# A minibinder against the 13 kDa major membrane protein of Francisellaceae

Target, the 13 kDa major membrane protein: MMTLQEEKIQAPVFFKEYVKGRFILNIGEYNHPLILSATQVLEYQDKIDDIQSIKKSHLDLILATNPEIILIGTGEKQLLPPLEIINQIAKAGKSVDFMASDTACKTYNLLVNENRNVSCIII

Starting binder: SAPEEELRRLLRERKGPSPLIDVLMELIAKRRRFDFAKDILRDFISGDPELRRAVDALVAEVEEEMRQ

Folding the sequences together gives this model.
């Protein structure tokens, strides 16, 4: 278990804890992969189980937020997203950074606390 | 500073442009949220010893300045 909140965060959505299979945010608890903008949890239909499950429909949700920064938390280990996913983001004129999900949660918190327009998929 | 310039050079060579890295470097240089920013940067570049040494050099410079 990892506690992600050591300082006061002034943002509408942020992570309080991440443990395998469970995310605890200031606004609620979730037991499935998340898609977030800087201001809200985004609901999605197609199930995500791992990095290979990410589809165009998920990318469309995050791209609609017009993010400055896109993160992918790939699970317990840093993995390379499928090239197709990276290419779709690039076609939209954006870049993506990917990392293990615990790092992604910390990075998301840092960015929203700095008022940056981040969106992410965290598995 | 020389450590910052060297790190920026290496990052450009090995990762290309990254808005995330730009934010992390700015935070470290301004000593804003420094402990979080340096830890994230280190995690992000793990696996590249030359990049890690360059990050450690910058962190050491900032930490010495903060002691003053």
């Amino acid at each position: 278990m990892m506690t992600l909140q050591e300082e006061k965060i002034q943002a509408p959505v942020f992570f309080k804890e991440y443990v395998k299979g469970r995310f605890i945010l200031n606004i609620g608890e979730y037991n499935h992969p998340l898609i977030l903008s800087a201001t809200q949890v985004l609901e999605y239909q197609d199930k995500i189980d791992d990095i290979q499950s990410i589809k165009k429909s998920h990318l469309d949700l995050i791209l609609a937020t017009n993010p400055e920064i896109i993160l992918i938390g790939t699970g317990e280990k840093q993995l390379l997203p499928p090239l197709e996913i990276i290419n779709q983001i690039a076609k939209a004129g954006k870049s993506v950074d990917f990392m293990a999900s615990d790092t992604a949660c910390k990075t998301y918190n840092l960015l929203v606390n700095e008022n940056r327009n981040v969106s992410c998929i965290i598995i | 500073s020389a450590p910052e310039e060297e790190l920026r050079r290496l990052l450009r060579e090995r990762k290309g442009p990254s808005p995330l890295i730009d934010v992390l470097m700015e935070l470290i240089a301004k000593r804003r949220r420094f402990d979080f920013a340096k830890d994230i940067l280190r995690d992000f570049i793990s696996g590249d010893p030359e990049l890690r040494r360059a990050v450690d050099a910058l962190v050491a410079e900032v930490e010495e300045e903060m002691r003053q």

Every structure described here, and every shift in binding, was computed, not measured.

## Helix 2 and the loop after it

The first mutant carried R33H, in the binder loop that follows helix 2. It was predicted to be a poorer binder than the parent sequence, at this point the starting design. R33 had formed salt bridges with the target's E7 and E114, packed against L110, N113 and E114, and hydrogen-bonded to the backbone of N113. H33 kept hydrogen bonds to E7, N113 and E114 and still packed on L110 and E114, but the salt bridges were gone. Histidine is mostly neutral near physiological pH, so the weaker charge pairing with two acids probably explains the predicted loss.

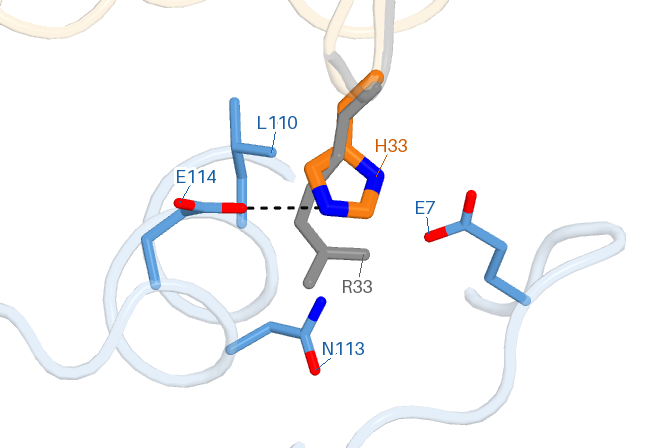
Close-up of R33H, with the old side chain in gray, the new one in orange, and the target's E7, L110, N113 and E114 in blue. These views use one predicted model apiece and draw its polar contacts as dashes; the description keeps to bonds found in a majority of the models.

The next mutant was L20D, on helix 2. It was predicted to bind worse than the parent sequence, which therefore stayed in place. L20 had packed on the target's D97, T107 and L111. D20 touched only D97, and there it set one negative charge close to another. Repulsion between the two acids is the likely reason.

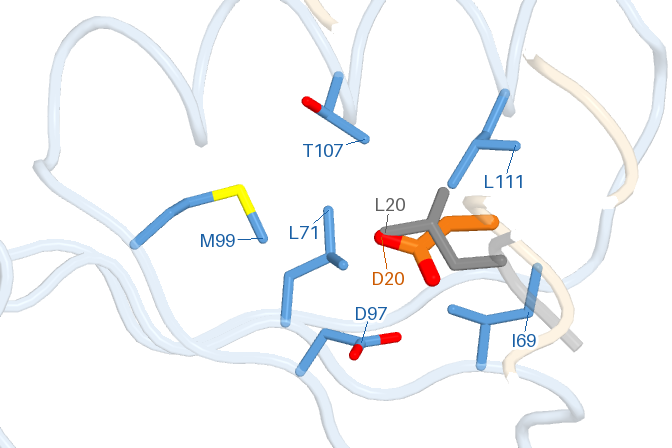
Close-up of L20D, with the target's I69, L71, D97, M99, T107 and L111.

V23Q changed a residue further along helix 2. Predicted affinity stood below that of the parent sequence, and the change was dropped. V23 had packed on the target's L111. Q23 kept that contact and added packing and a hydrogen bond to R116, so the contact list alone would not have suggested a loss. One plausible reading is that a polar side chain pays a price for being buried beside a leucine.

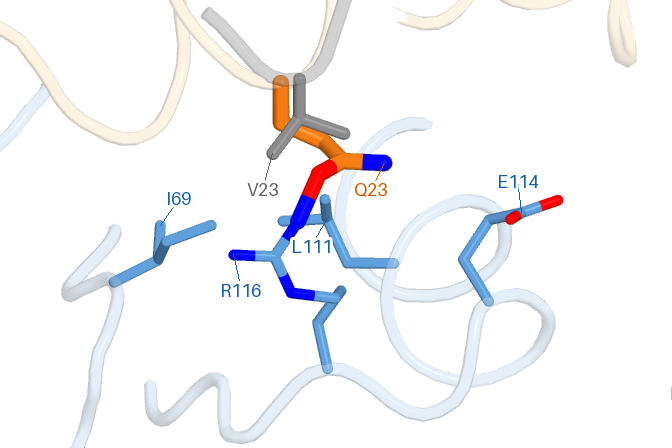
Close-up of V23Q, with the target's I69, L111, E114 and R116.

L27G, also on helix 2, removed a whole side chain. The mutant was predicted to be a far poorer binder than the parent sequence, and it went no further. L27 had packed on the target's L110 and E114; G27 had no lasting contact with the target. The binder's R33 also stopped packing on E114, while P19 picked up a contact with the target's I69. Losing the greasy contact with L110 probably mattered most.

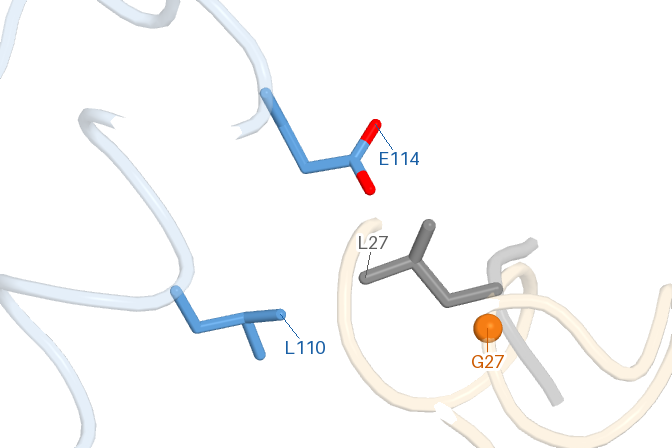
Close-up of L27G, with the target's L110 and E114.

## Helix 1, helix 2 and helix 3

K15Y lies on helix 1. It was predicted to bind better than the parent sequence, so Y15 was carried forward into a new parent. Neither K15 nor Y15 held a lasting contact with the target in these models, so the contacts do not explain the gain.

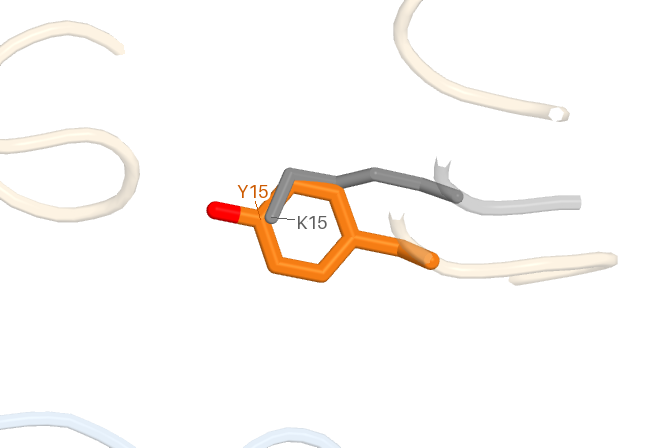
Close-up of K15Y; no target residue is close enough to be drawn.

V23D returned to helix 2. Predicted affinity stood below that of the parent sequence, which was kept. V23's packing on the target's L111 disappeared, and D23 instead packed on R116 and formed a salt bridge with it. Elsewhere, the binder's R33 lost its packing on N113. As with glutamine at this position, a new polar partner did not seem to repay putting a polar group where a small hydrophobic one had been.

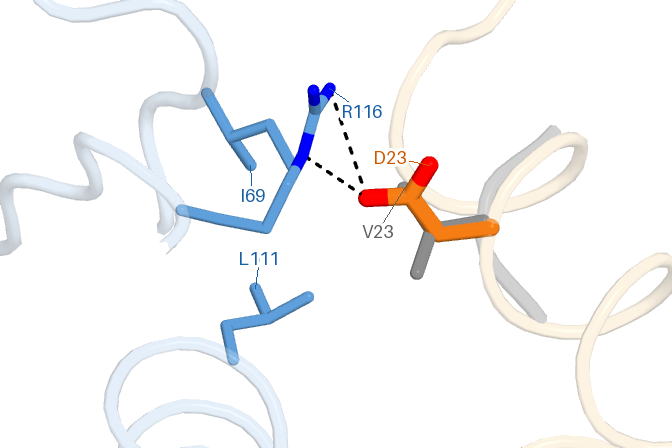
Close-up of V23D, with the target's I69, L111 and R116.

F44Y, on helix 3, made the binder an equivalent one by prediction, and F44 stayed in the parent sequence. F44 had packed on the target's D97 and M99. Y44 kept both contacts and added a hydrogen bond to D97. Since the aromatic ring was preserved, a similar predicted affinity is reasonable, though the extra hydrogen bond brought no visible benefit.

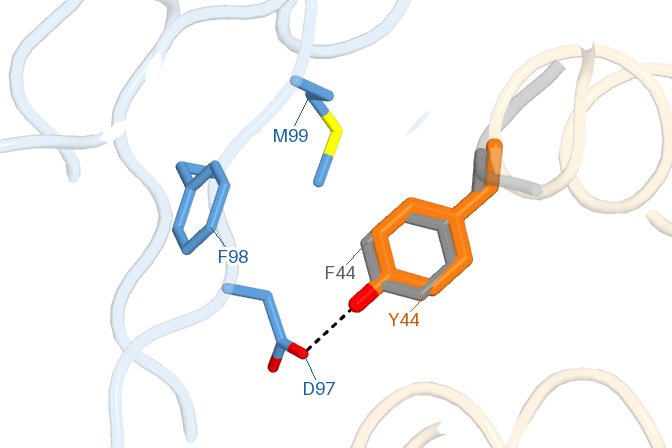
Close-up of F44Y, with the target's D97, F98 and M99.

## Across helix 2, the loop and helix 3

The next mutant combined L20F, on helix 2, with R33F, in the loop. It was predicted to bind worse than the parent sequence, and neither change was kept. F20 held on to the target's D97 and T107, gained L71 and M99, and lost L111. F33 packed on the target's L4 and L110 but gave up every contact R33 had made with E7, N113 and E114. The binder's F36 gained packing on L4, K106 and L110. The lost positive charge at 33 may have outweighed these gains, but the pair cannot say which change did the harm.

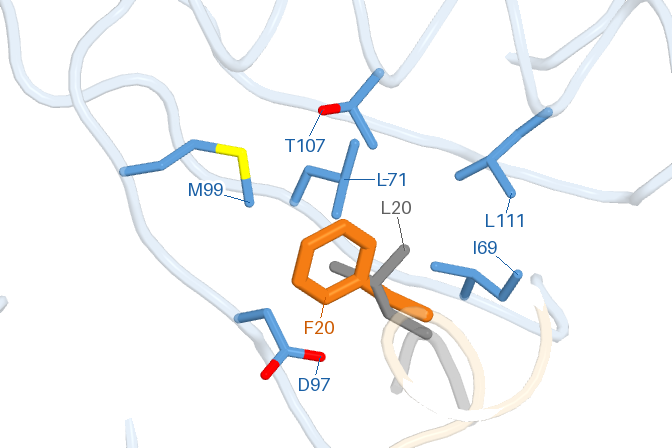
Close-up of L20F, with the target's I69, L71, D97, M99, T107 and L111.

R32F changed the neighboring loop residue. Predicted affinity stood below that of the parent sequence, and R32 was retained. R32 had packed on the target's E114 and formed a salt bridge with it; F32 only packed there. R33 also lost its packing on N113. The missing charge pair is the likeliest cause.

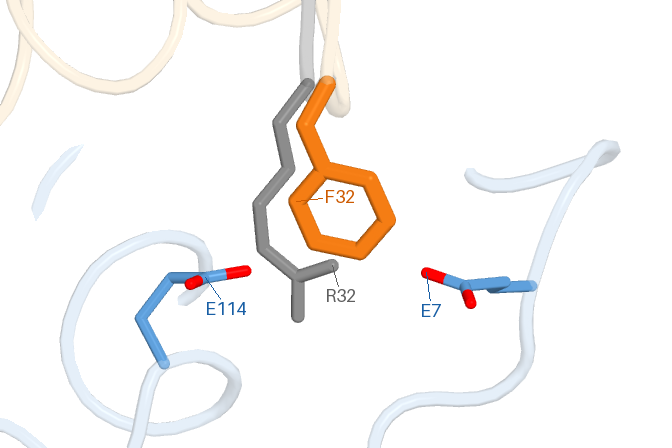
Close-up of R32F, with the target's E7 and E114.

L27S, on helix 2, was then paired with I40L, on helix 3. The double mutant was predicted to be a far poorer binder than the parent sequence, which remained unchanged. S27 made only glancing contact with the target's L110, where L27 had packed on both L110 and E114. L40 kept T107 but lost K106 and L110. S18's hydrogen bond to D97 vanished, as did the packing of R32 and R33 on E114; V23 gained R116 and F36 gained K106. Less hydrophobic contact around L110 fits the result, without separating the two changes.

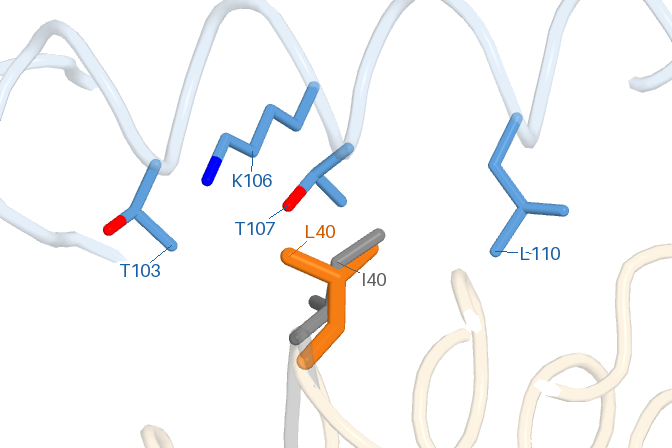
Close-up of I40L, with the target's T103, K106, T107 and L110.

F44R put a positive charge on helix 3 beside the target's D97. The mutant was predicted to bind worse than the parent sequence and was set aside. R44 did form a salt bridge with D97, but the packing of F44 on D97 and M99 was lost. So were S18's hydrogen bond to D97 and I40's packing on K106. The new charge pair apparently could not replace an aromatic ring against M99.

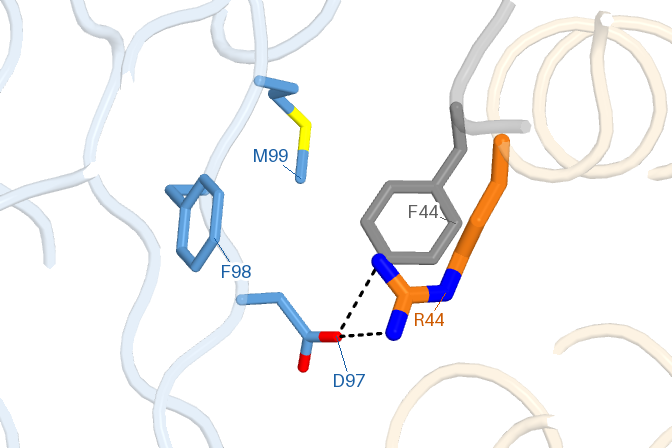
Close-up of F44R, with the target's D97, F98 and M99.

## The first loop and helix 3

One mutant joined P17Q, in the loop between helices 1 and 2, to D43Y, on helix 3. Predicted affinity stood below that of the parent sequence, and both changes were dropped. P17 had only grazed the target's S95, and Q17 had no lasting contact. D43 had packed on T103 and formed a salt bridge with K106. Y43 packed on Q78, M99 and T103, and hydrogen-bonded to Q78 and to the backbone of A100, but the salt bridge was gone, along with S18's hydrogen bond to D97. Losing the charge pair with K106 may have contributed; the two changes were not tested apart.

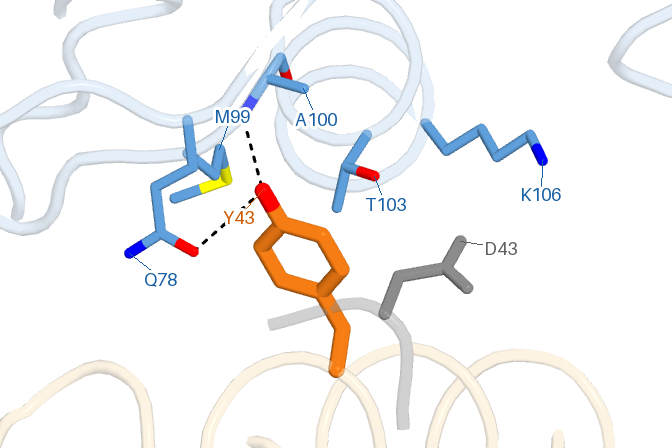
Close-up of D43Y, with the target's Q78, M99, A100, T103 and K106.

I40Y replaced a helix 3 isoleucine with a larger, more polar side chain. The mutant was predicted to be a far poorer binder than the parent sequence, so I40 stayed. I40 had packed on the target's K106, T107 and L110; Y40 merely brushed M99. R32 and R33 stopped packing on E114, and F44 on M99, while F36 gained L110. Tyrosine was probably too bulky for the space isoleucine had filled.

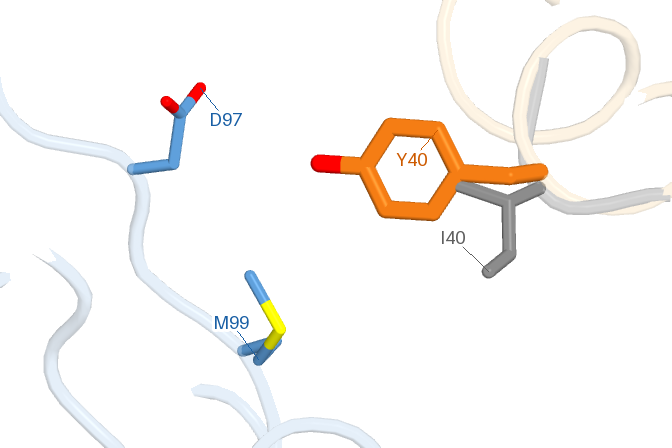
Close-up of I40Y, with the old binder laid onto the new pose and the target's D97 and M99.

P17A, in the first loop, was predicted to bind about as well as the parent sequence, and was not carried forward. Both P17 and A17 only skimmed the target's S95, so there was little contact to lose.

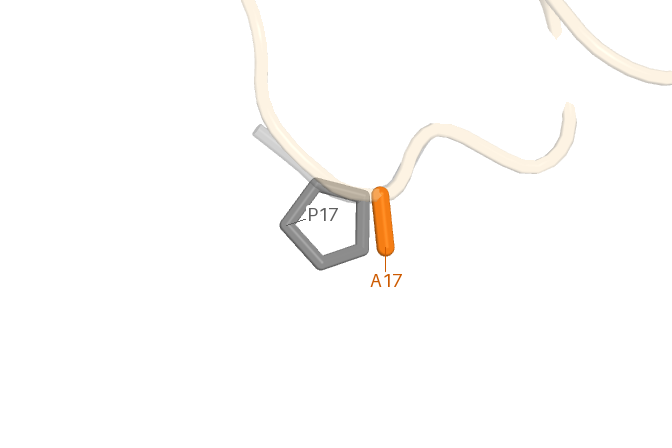
Close-up of P17A; no target residue is close enough to be drawn.

## From the second loop back to the first

L24M, on helix 2, came together with R33Y, in the loop after it. Predicted affinity stood far below that of the parent sequence, and neither change was kept. M24 packed on the target's L110, which L24 had hardly reached. Y33 still packed on L110 and E114 and hydrogen-bonded to N113, but lost the salt bridges with E7 and E114. F36 gained K106 and L110, and R32 lost its packing on E114. The missing charge at 33 is a likely contributor, though the pair leaves the share of each change open.

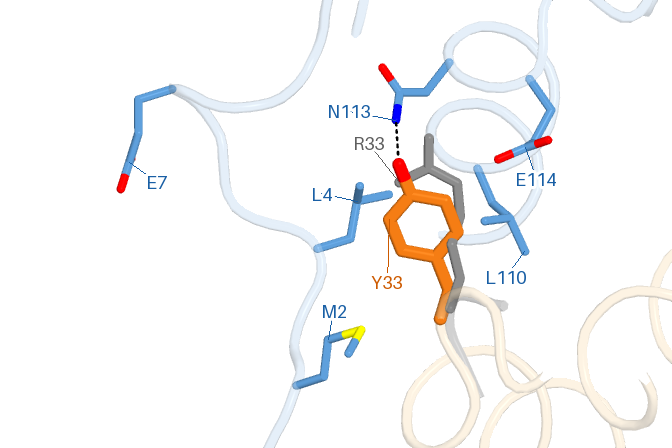
Close-up of R33Y, with the target's M2, L4, E7, L110, N113 and E114.

F44W enlarged the aromatic side chain on helix 3. The mutant was predicted to be a better binder than the parent sequence, and W44 joined Y15 in the new parent. W44 kept the packing on the target's D97 and M99 and added a hydrogen bond to the backbone of F98. A broader aromatic surface, with that extra bond, plausibly accounts for the predicted gain.

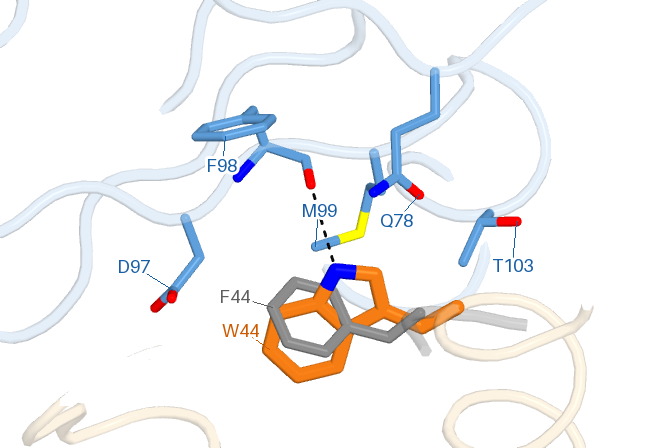
Close-up of F44W, with the target's Q78, D97, F98, M99 and T103.

F36E, also on helix 3, was predicted to bind about the same as the parent sequence, which kept F36. F36 had packed on the target's E6; E36 instead sat near E7, an unfavorable pairing of like charges, and R33 lost its packing on L110. The contacts do not explain why this cost so little.

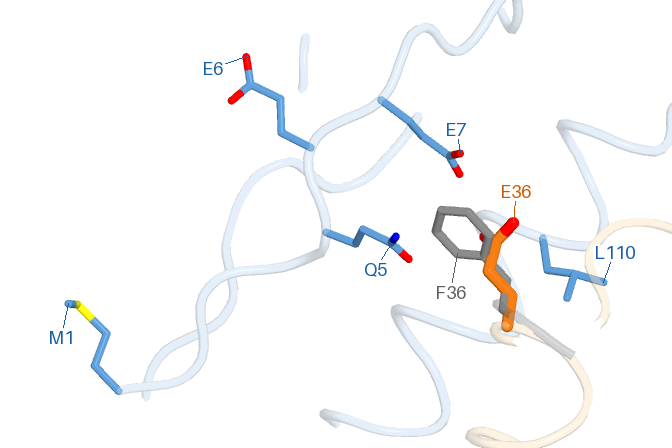
Close-up of F36E, with the target's M1, Q5, E6, E7 and L110.

L11F, on helix 1, was tried with L20A, on helix 2. Predicted affinity stood above that of the parent sequence, and both changes were carried forward. Neither L11 nor F11 had a lasting target contact. A20 gave up T107 and L111 but still packed on D97, and its backbone hydrogen-bonded to D97. Nearby, Y15 now hydrogen-bonded to the target's Q78 and packed on F98, and P19 packed on S95, while D43 lost T103. The new contacts of Y15 may have helped, but the credit cannot be divided between the two changes.

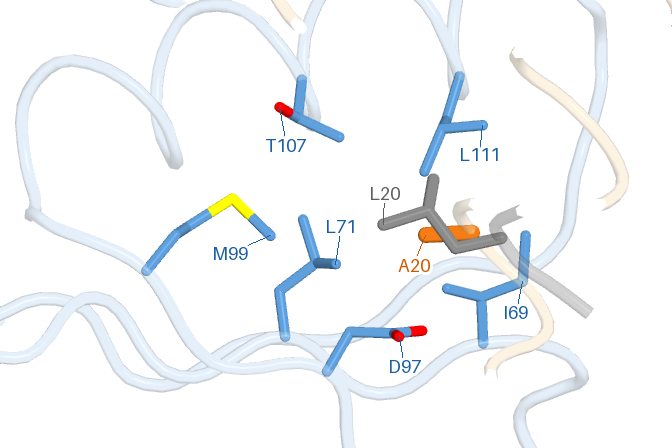
Close-up of L20A, with the target's I69, L71, D97, M99, T107 and L111.

S18D changed the first loop. The mutant was predicted to bind far worse than the parent sequence and was rejected. S18 had hydrogen-bonded to the target's D97. With D18, the model gave no placement reliable enough to read contacts from. An acid facing D97 would be expected to repel it.

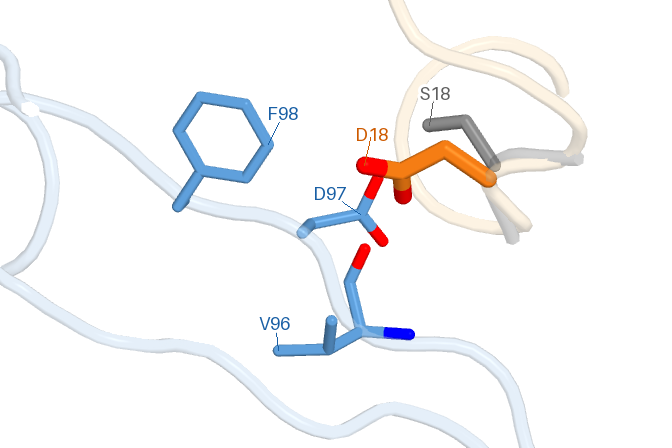
Close-up of S18D, with the variant laid onto the earlier design's pose and the target's V96, D97 and F98.

## The final design and what this target wants

The best design overall carried L11F, K15Y, L20A and F44W, and was predicted to bind far better than the starting binder.

Final binder: SAPEEELRRLFRERYGPSPAIDVLMELIAKRRRFDFAKDILRDWISGDPELRRAVDALVAEVEEEMRQ

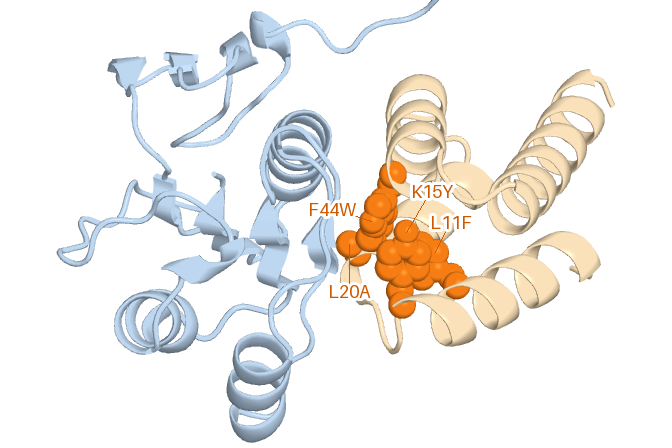
The whole final complex, with the target in pale blue, the binder in pale orange, and the side chains that differ from the start as orange spheres.

The predictions favor a hydrophobic core on helices 2 and 3. Positions 27 and 40 need aliphatic side chains against the target's L110: glycine at 27 and tyrosine at 40 were each predicted to be very costly alone. Position 23 wants a small hydrophobic residue near L111, since glutamine and aspartate both lost predicted affinity despite reaching R116.

Beside that core, the target's E7 and E114 call for positive charge. Arginine looks best at 32 and 33; histidine at 33 and phenylalanine at 32 each fell short alone, and the other replacements at 33 failed in pairs. D43 answers K106, though its value was tested only alongside P17Q.

Around D97 and M99, position 44 wants a large aromatic. Tryptophan was favored, tyrosine matched phenylalanine, and arginine was predicted to be worse despite its salt bridge. Acids facing D97 are best avoided, judging by the predictions at positions 18 and 20. Alanine at 20 belongs to a favorable pair, but its own share is unknown. Tyrosine at 15 was favored before it showed any contact, so its benefit is less well understood. Positions 17 and 36 seem more forgiving: alanine at 17 and glutamate at 36 changed little.